How can an antibody cover a surface where exposed hydrophobic side chains lie among charged groups and backbone atoms that need polar partners? That is the problem posed by this site on the bacterial hydrogenase assembly protein HupF. All structures and outcomes here are computed, not measured: each effect comes from comparing predicted interfaces.

Target: MCLSIPSQVVELHDDGNVTVDTMGVKRTVSCHLLDEALEIGDYVLIHIGFVMNKIDKAAALESLELYKEIVEKLEAEENA

Starting antibody Fv: VH: EVTLKESGPALVKPTQTLTLTCTFSGFSLDEMYTAVGWIRQPPGKALEWLANIFIKDMKVYNPSLKNRLTISKDTSKNQVVLTMTNMDPVDTATYYCARIADDTLTVWGQGTMVTVSS VL: DIQMTQSPSSLSASVGDRVTITCLASEDILISLAWYQQKPGKAPKLLIYAAAFLASGVPSRFSGSGSGTDYTLTISSLQPEDFATYYCQQNDNYPLTFGGGTKVEIK

In silico complex, binder last:
Amino acid sequence: MCLSIPSQVVELHDDGNVTVDTMGVKRTVSCHLLDEALEIGDYVLIHIGFVMNKIDKAAALESLELYKEIVEKLEAEENA
Amino acid sequence: EVTLKESGPALVKPTQTLTLTCTFSGFSLDEMYTAVGWIRQPPGKALEWLANIFIKDMKVYNPSLKNRLTISKDTSKNQVVLTMTNMDPVDTATYYCARIADDTLTVWGQGTMVTVSS
Amino acid sequence: DIQMTQSPSSLSASVGDRVTITCLASEDILISLAWYQQKPGKAPKLLIYAAAFLASGVPSRFSGSGSGTDYTLTISSLQPEDFATYYCQQNDNYPLTFGGGTKVEIK
Repeated sequence: MCLSIPSQVVELHDDGNVTVDTMGVKRTVSCHLLDEALEIGDYVLIHIGFVMNKIDKAAALESLELYKEIVEKLEAEENA
Repeated sequence: EVTLKESGPALVKPTQTLTLTCTFSGFSLDEMYTAVGWIRQPPGKALEWLANIFIKDMKVYNPSLKNRLTISKDTSKNQVVLTMTNMDPVDTATYYCARIADDTLTVWGQGTMVTVSS
Repeated sequence: DIQMTQSPSSLSASVGDRVTITCLASEDILISLAWYQQKPGKAPKLLIYAAAFLASGVPSRFSGSGSGTDYTLTISSLQPEDFATYYCQQNDNYPLTFGGGTKVEIK
């Protein structure tokens, strides 16, 4: 139940890095800690600059639905 | 209980190399989601991140200081060592080590003041 | 690099006042933001992580809000022990960067 928001791989780079998309925000992260190859469309959990692990798509989509609700609440509270 | 403590010299001459040791307890750098970071704060100024060290000897440095910094660890002693070369009076600051958990500096050491002066 | 712009740089307030501090990120950091309190002569202490979640032992008068680029720390009823400097910090991407700080002085 950590605040690890799932990210989707959208680009693979020649240097072994990947670009991920997290709810519309893109980041380029290292796969140095990961023992498996990634493909475009894969879902991952990241911590500052690194892919930690690959996650199941269904679990990722369920988690993203929850985080979207949380972000919407936080944005509404700031504007209130 | 997580604790960290910085140790090293209080005074360094310009051009010398600073070596700081962070001794910690209550966690291990063998854990995937844990790291130790170094941060400094010049007197009366804002905080500046220096470097992080993770498991598998993964290291990340502030690019503005990359050629001057080296970070290492001794997991058996629960220690992290930061080395900073070619010290200058502008590097005068309080130096902190901190535990990183879940991408956040969750526990800070008390800090050690390092003065760079002739 | 992600720049963090904090405002105001300082403020004075009375005990019991509601205090609001803002932090603007130069890029969308998707709630990857922490707030720290630093009392004079002491190390920083984590107050809030992930924009809105209180760290263990932090009084409920502290709250955080925001998403995207705009973030806010609020102290609902300022106490004498809240005299400190407050820093925001993004942990979305390297290099990790801090705001310039907001010094809160108690009248």

Numbering runs sequentially along each chain. Antibody residues are marked heavy or light, and unmarked residues belong to HupF. Each step mutates the incumbent, the best design so far.

## Step 1

Heavy Y33 rests on M52, light D28 on V25 and light F53 on L3. True or false: heavy Y33S + light D28Y + light F53P weakens predicted binding.

Result: True, and the starting design stays. No reliable pose emerges, so contacts cannot explain the loss.

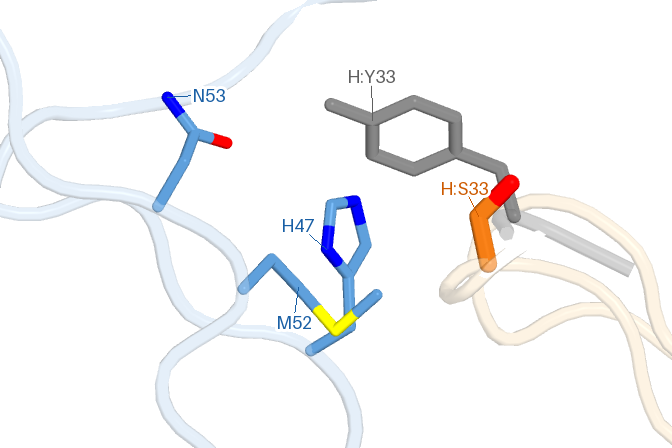
Heavy Y33S near H47, M52 and N53, with the old side chain gray, the new one orange and target residues blue. Throughout, dashed lines are the polar contacts of just the one model drawn; the discussion ignores those that don't recur across predictions.

## Step 2

Heavy D103 hydrogen-bonds to H47 and the I48 backbone, light I29 grazes R27, and light L96 meets I48. Is predicted binding tighter or looser after heavy D103W + light I29P + light L96I?

Result: Looser. The antibody cannot be placed with confidence. Losing the aspartate's hydrogen bonds may contribute, but no mutation is isolated.

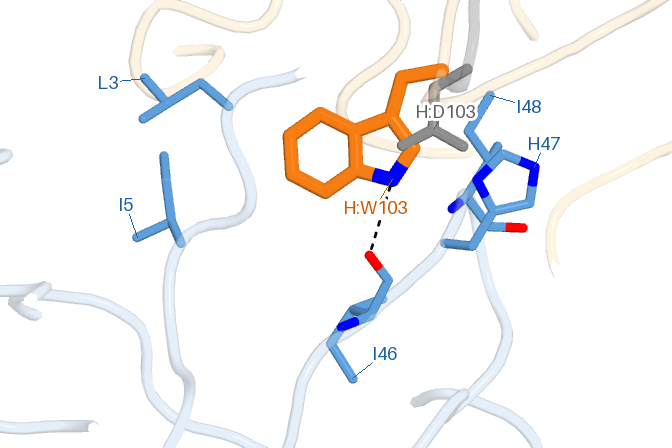
Heavy D103W near I46, H47 and I48.

## Step 3

Light I29, in CDR-L1, only brushes R27. Is HupF expected to be bound less tightly after light I29W?

Result: Yes, far less tightly, with no dependable pose. The isoleucine may support its own loop, in a space too small for tryptophan.

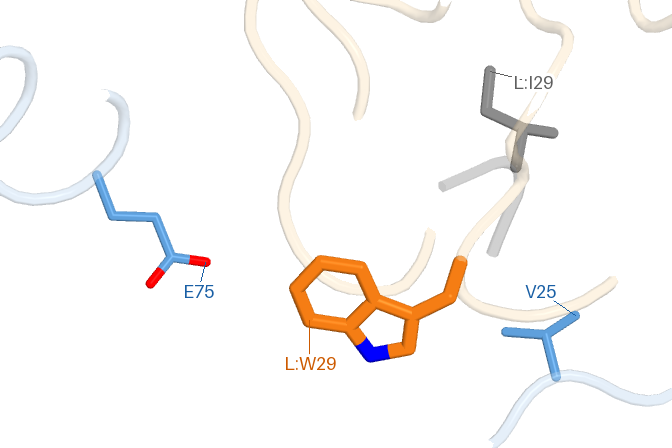
Light I29W with V25 and E75.

## Step 4

In CDR-L3, light N91 skims I48, while light Y94 lies against I48 and G49. What is the predicted verdict on light N91L + light Y94T: tighter, looser or the same?

Result: About the same, so neither is kept. Both new residues scarcely reach I48, heavy D103 loses its backbone hydrogen bond, and light F53 leaves L3. Why these losses cost so little is unclear.

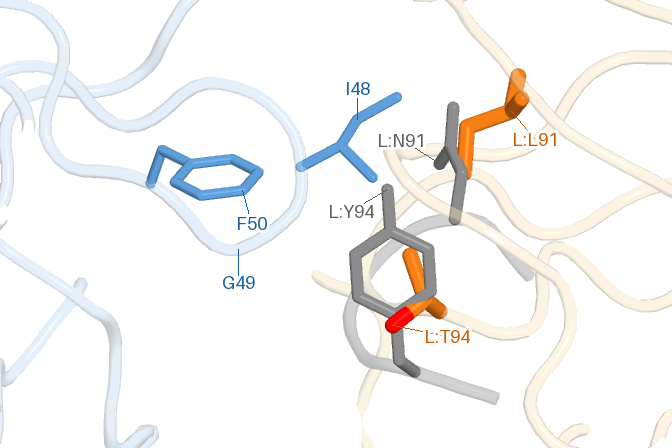
Light Y94T + light N91L near I48, G49 and F50.

## Step 5

Heavy F54 contacts F50, heavy I55 grazes L33, and light D28 touches V25. Do the predictions advise against heavy F54I + heavy I55F + light D28I?

Result: Not necessarily; the set is neutral and the incumbent stays. Heavy I54 adds H47, heavy F55 meets L33 and M52, and light I28 keeps V25. Heavy D103 loses its backbone hydrogen bond, perhaps offsetting the extra packing.

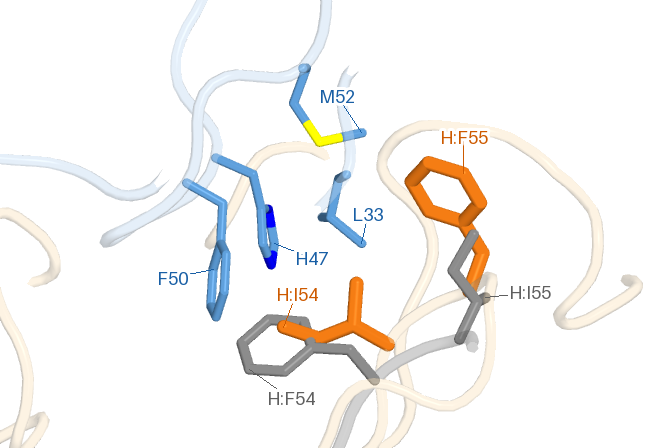
Heavy F54I + heavy I55F near L33, H47, F50 and M52.

## Step 6

Heavy D103 hydrogen-bonds to H47 and the I48 backbone, and light L30 sits against T22 and V25. True or false: heavy D103T + light L30Q loosens modelled binding.

Result: True, by a wide margin. With no trustworthy pose, either the lost carboxylate or the more polar replacement for leucine could be responsible.

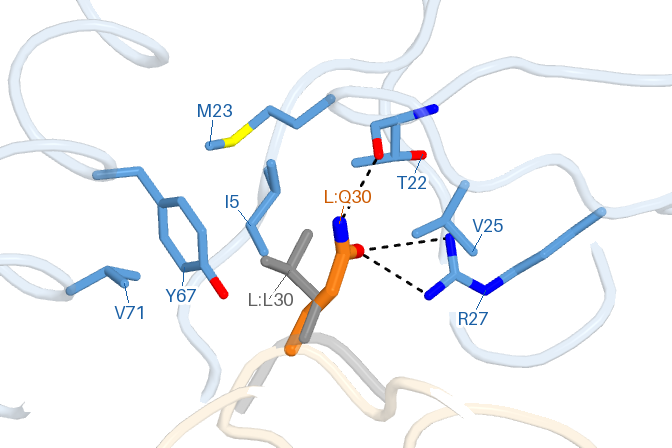
Light L30Q near I5, T22 and V25.

## Step 7

Heavy V60 leans on F50, and light N93 just reaches I48. Tighter or looser predicted binding after heavy V60I + light N93G?

Result: Much looser, and the pose is uncertain. Isoleucine might crowd F50, or glycine might make CDR-L3 too flexible.

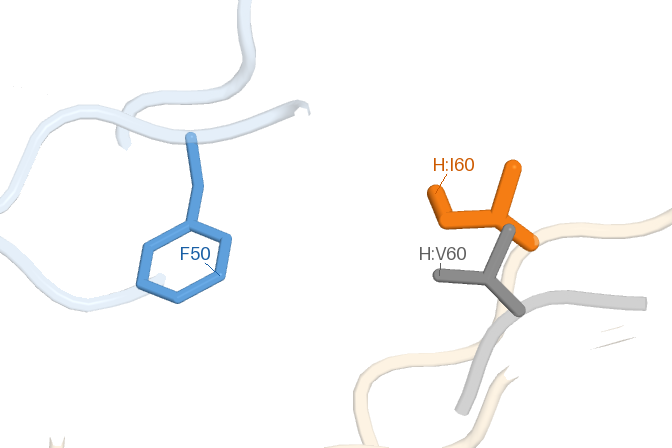
Heavy V60I beside F50.

## Step 8

Light D92 forms a salt bridge with R27, and light Y94 covers I48 and G49. Will modelled binding be weaker after light D92S + light Y94R?

Result: No, roughly equal, and the incumbent remains. Light S92 makes a backbone hydrogen bond with R27, while light R94 hardly meets G49. Light I31 gains Y67 as light Y49 leaves L3. The salt bridge appears replaceable.

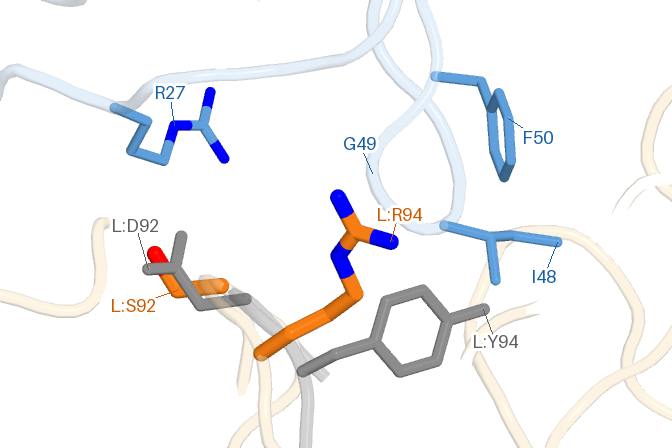
Light Y94R + light D92S near R27, I48, G49 and F50.

## Step 9

Heavy Y33 rests on M52, and light D92 pairs with the charge of R27. Give a computed verdict on heavy Y33H + light D92W: tighter, looser or the same?

Result: Tighter, and both carry forward. Heavy H33 keeps M52. Light W92 trades the salt bridge for packing across T22, V25 and R27, plus a backbone hydrogen bond with R27. Light D70 also no longer sits near the like-charged E78. The broad indole plausibly suits these strand residues, though its share is not isolated.

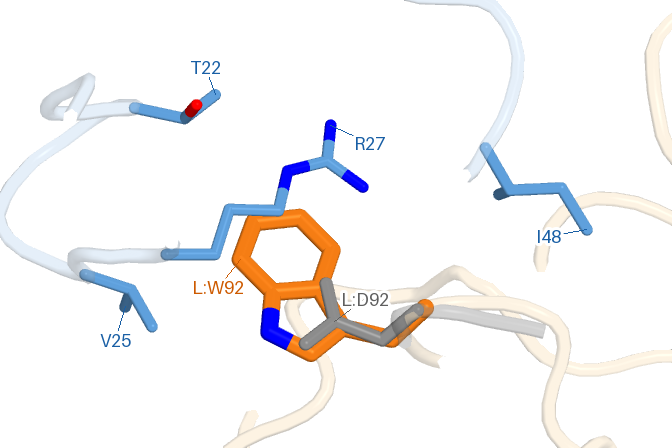
Light D92W near T22, V25 and R27.

## Step 10

Heavy H33 touches M52, and framework residue light Y49 now lies against M1 and hydrogen-bonds to its backbone. Should heavy H33Q + light Y49V be avoided?

Result: Not necessarily; predicted binding is about level, though neither is retained. Heavy Q33 still meets M52, while light V49 nearly loses M1, suggesting that this terminal contact adds little.

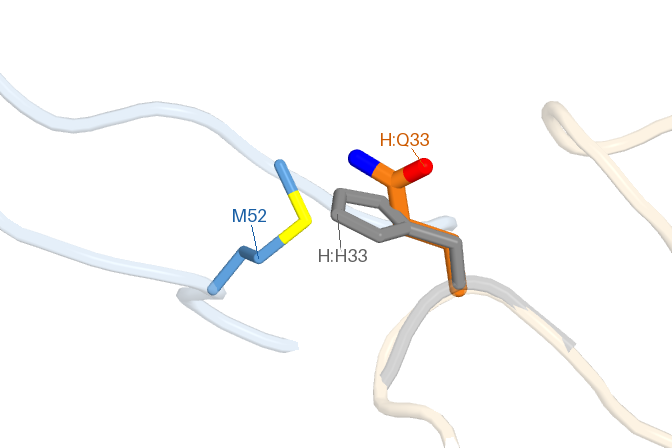
Heavy H33Q beside M52.

## Step 11

Heavy F54 now contacts H47, heavy I100 has no steady partner, and heavy D103 hydrogen-bonds to H47 and the I48 backbone. True or false: heavy F54M + heavy I100R + heavy D103T lowers predicted affinity.

Result: False; it rises, and all three enter the incumbent. Heavy M54 meets F50, heavy R100 brushes I48, and heavy T103 touches I48 without the hydrogen bonds. Flexible methionine may fit better, but the contacts do not clearly explain the gain.

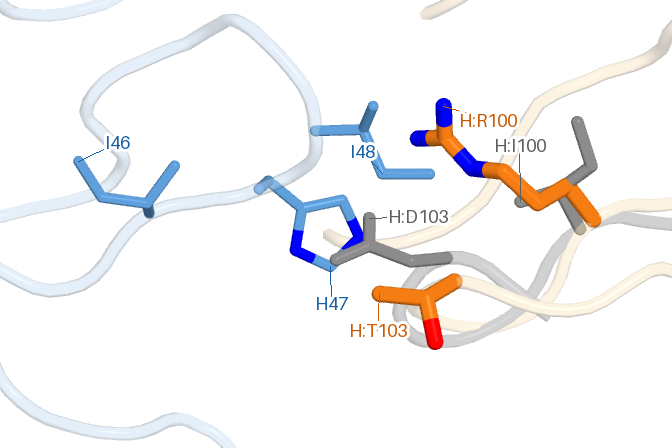
Heavy D103T + heavy I100R near I46, H47 and I48.

## Step 12

Heavy H33 touches H47 and M52; heavy M58 touches H32, L33 and F50; light W92 spans T22, V25 and R27. Is computed binding tighter or looser after heavy H33F + heavy M58E + light W92F?

Result: Looser. Both heavy positions keep their partners, and heavy E58 adds a hydrogen bond to H32. However, light F92 misses T22, and light I31 loses I5 and V71. Reduced packing, or a charge beside hydrophobic L33 and F50, could be the cost.

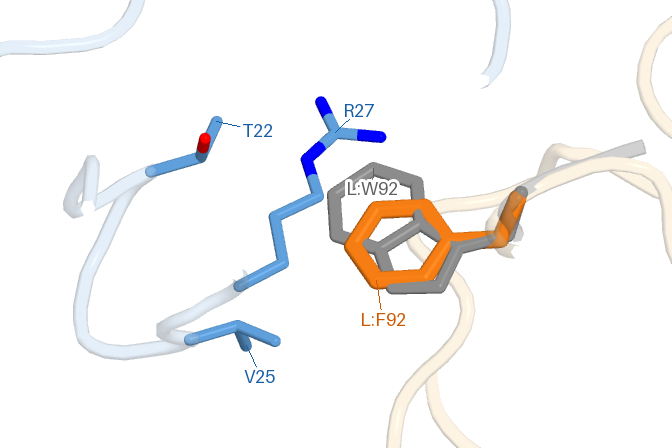
Light W92F near T22, V25 and R27.

## Step 13

Heavy I55 rests on L33, and light L30 on I5 and T22. Is HupF predicted to be held less tightly after heavy I55V + light L30F?

Result: Yes, much less tightly. Heavy V55 keeps L33, and light F30 reaches I5, M23, V25 and Y67. Yet light D28 loses V25, and light I31 exchanges I5 and V71 for Y67. The ring may displace its CDR-L1 neighbors.

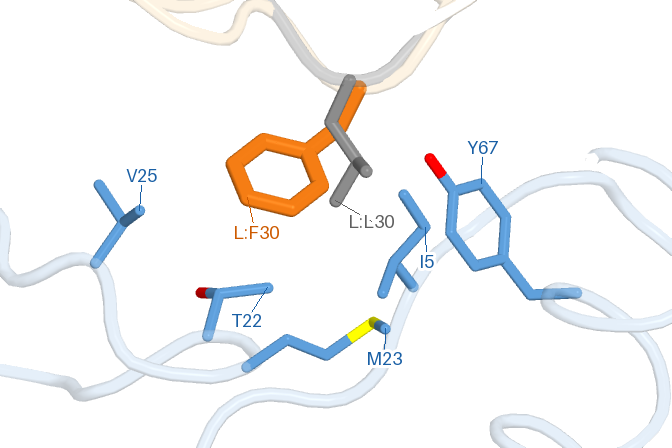
Light L30F near I5, T22, M23, V25 and Y67.

## Step 14

Heavy M32, in CDR-H1, lies against M52. What is the modelled verdict on heavy M32N: tighter, looser or the same?

Result: About the same, so methionine stays. Asparagine finds no lasting partner, which suggests that this contact is dispensable.

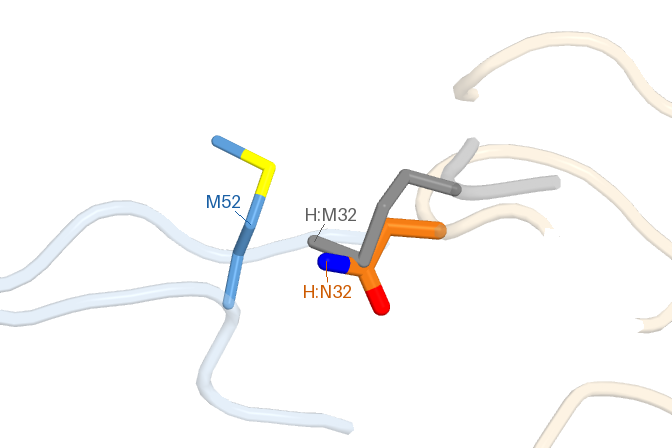
Heavy M32N with M52.

## Step 15

Heavy T103, in CDR-H3, sits against I48. Should heavy T103D be avoided?

Result: No, it boosts predicted binding and is kept. The restored aspartate hydrogen-bonds to the I48 backbone, probably satisfying an amide there. The gain in step 11 therefore likely came from one or both of the other mutations.

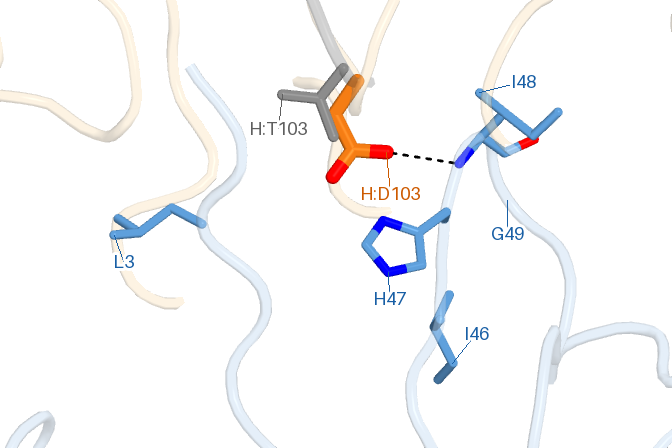
Heavy T103D near H47, I48 and G49.

## Step 16

Heavy R100 now rests on I48, heavy D103 bonds to that residue's backbone, and light Y49 grazes M1. True or false: heavy R100T + heavy D103Y + light Y49L weakens computed binding.

Result: True, severely. Heavy Y103 packs widely and hydrogen-bonds to S4 and the I46 backbone, but the I48 bond disappears. Heavy T100 only skims H47, light L49 still grazes M1, and heavy D102 leaves C2. The new contacts apparently cannot replace the old CDR-H3 arrangement.

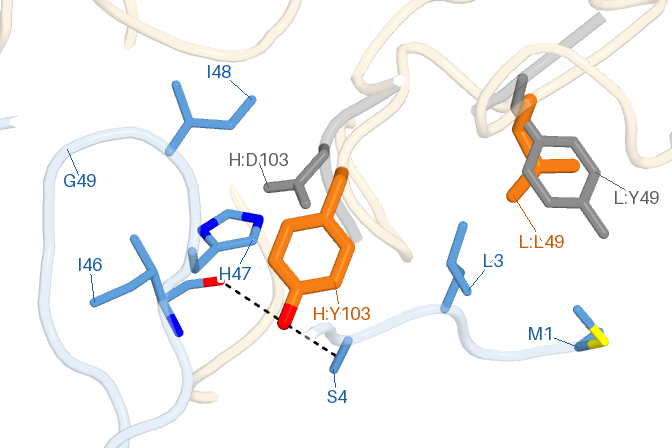
Heavy D103Y + light Y49L near M1, S4, I46 and I48.

## Step 17

Heavy M54 nestles among L33, I48 and F50. Heavy K56 touches L33, hydrogen-bonds to its backbone and forms a salt bridge with D35. Tighter or looser predicted binding after heavy M54W + heavy K56D?

Result: Far looser. Heavy W54 merely brushes H47, heavy D56 has no stable contact, and heavy I55 loses L33. Tryptophan may be too bulky, and D35 may repel the aspartate.

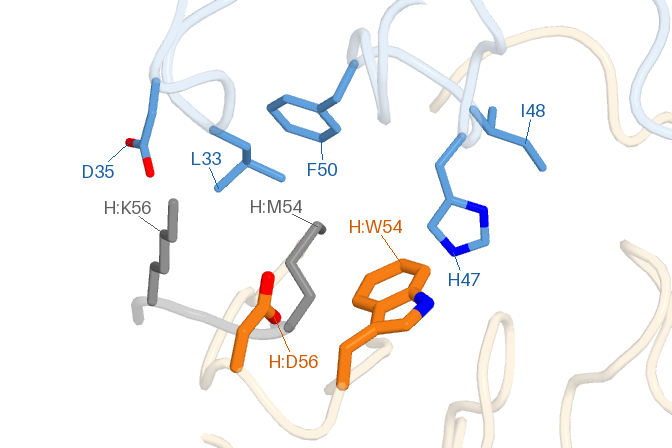
Heavy M54W + heavy K56D near L33, D35, H47 and F50.

## What does HupF want from a binder?

The best variant, from step 15, carries heavy Y33H + heavy F54M + heavy I100R + light D92W. It ranks far above the start and has a confidently predicted interface.

Its sequence: VH: EVTLKESGPALVKPTQTLTLTCTFSGFSLDEMHTAVGWIRQPPGKALEWLANIMIKDMKVYNPSLKNRLTISKDTSKNQVVLTMTNMDPVDTATYYCARRADDTLTVWGQGTMVTVSS VL: DIQMTQSPSSLSASVGDRVTITCLASEDILISLAWYQQKPGKAPKLLIYAAAFLASGVPSRFSGSGSGTDYTLTISSLQPEDFATYYCQQNWNYPLTFGGGTKVEIK

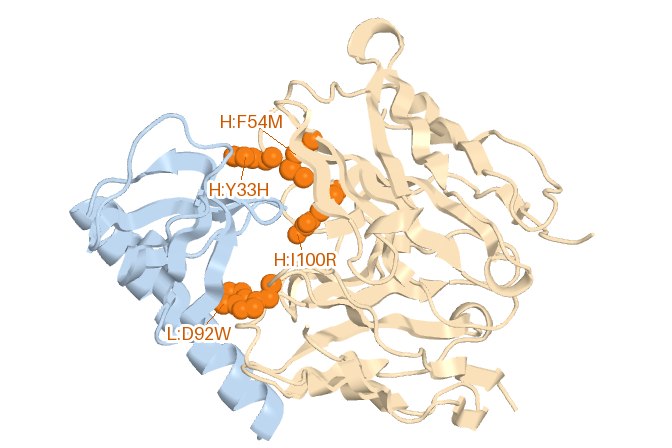
The final complex, with HupF pale blue, the antibody pale orange and side chains that differ from the start as orange spheres.

The predictions favor moderately sized hydrophobic side chains around L33 and F50, supplied by heavy M54, heavy I55, heavy M58 and heavy V60. They also favor a broad aromatic, light W92, over T22, V25 and R27, with aliphatic light L30 and light I31 against I5.

Among polar contacts, the clearest preference is for heavy D103 at the I48 backbone. The favored design also lays heavy R100 against I48 and pairs heavy K56 with D35. Contacts from heavy M32, light Y49 and light Y94 appear less important.

The predictions disfavor tryptophan at light 29. Less certainly, because these mutations came in combinations, they disfavor large rings at light 30 and heavy 103, tryptophan at heavy 54, and acids at heavy 56 and heavy 58. Even a seemingly mild pair, heavy V60I + light N93G, can be very costly.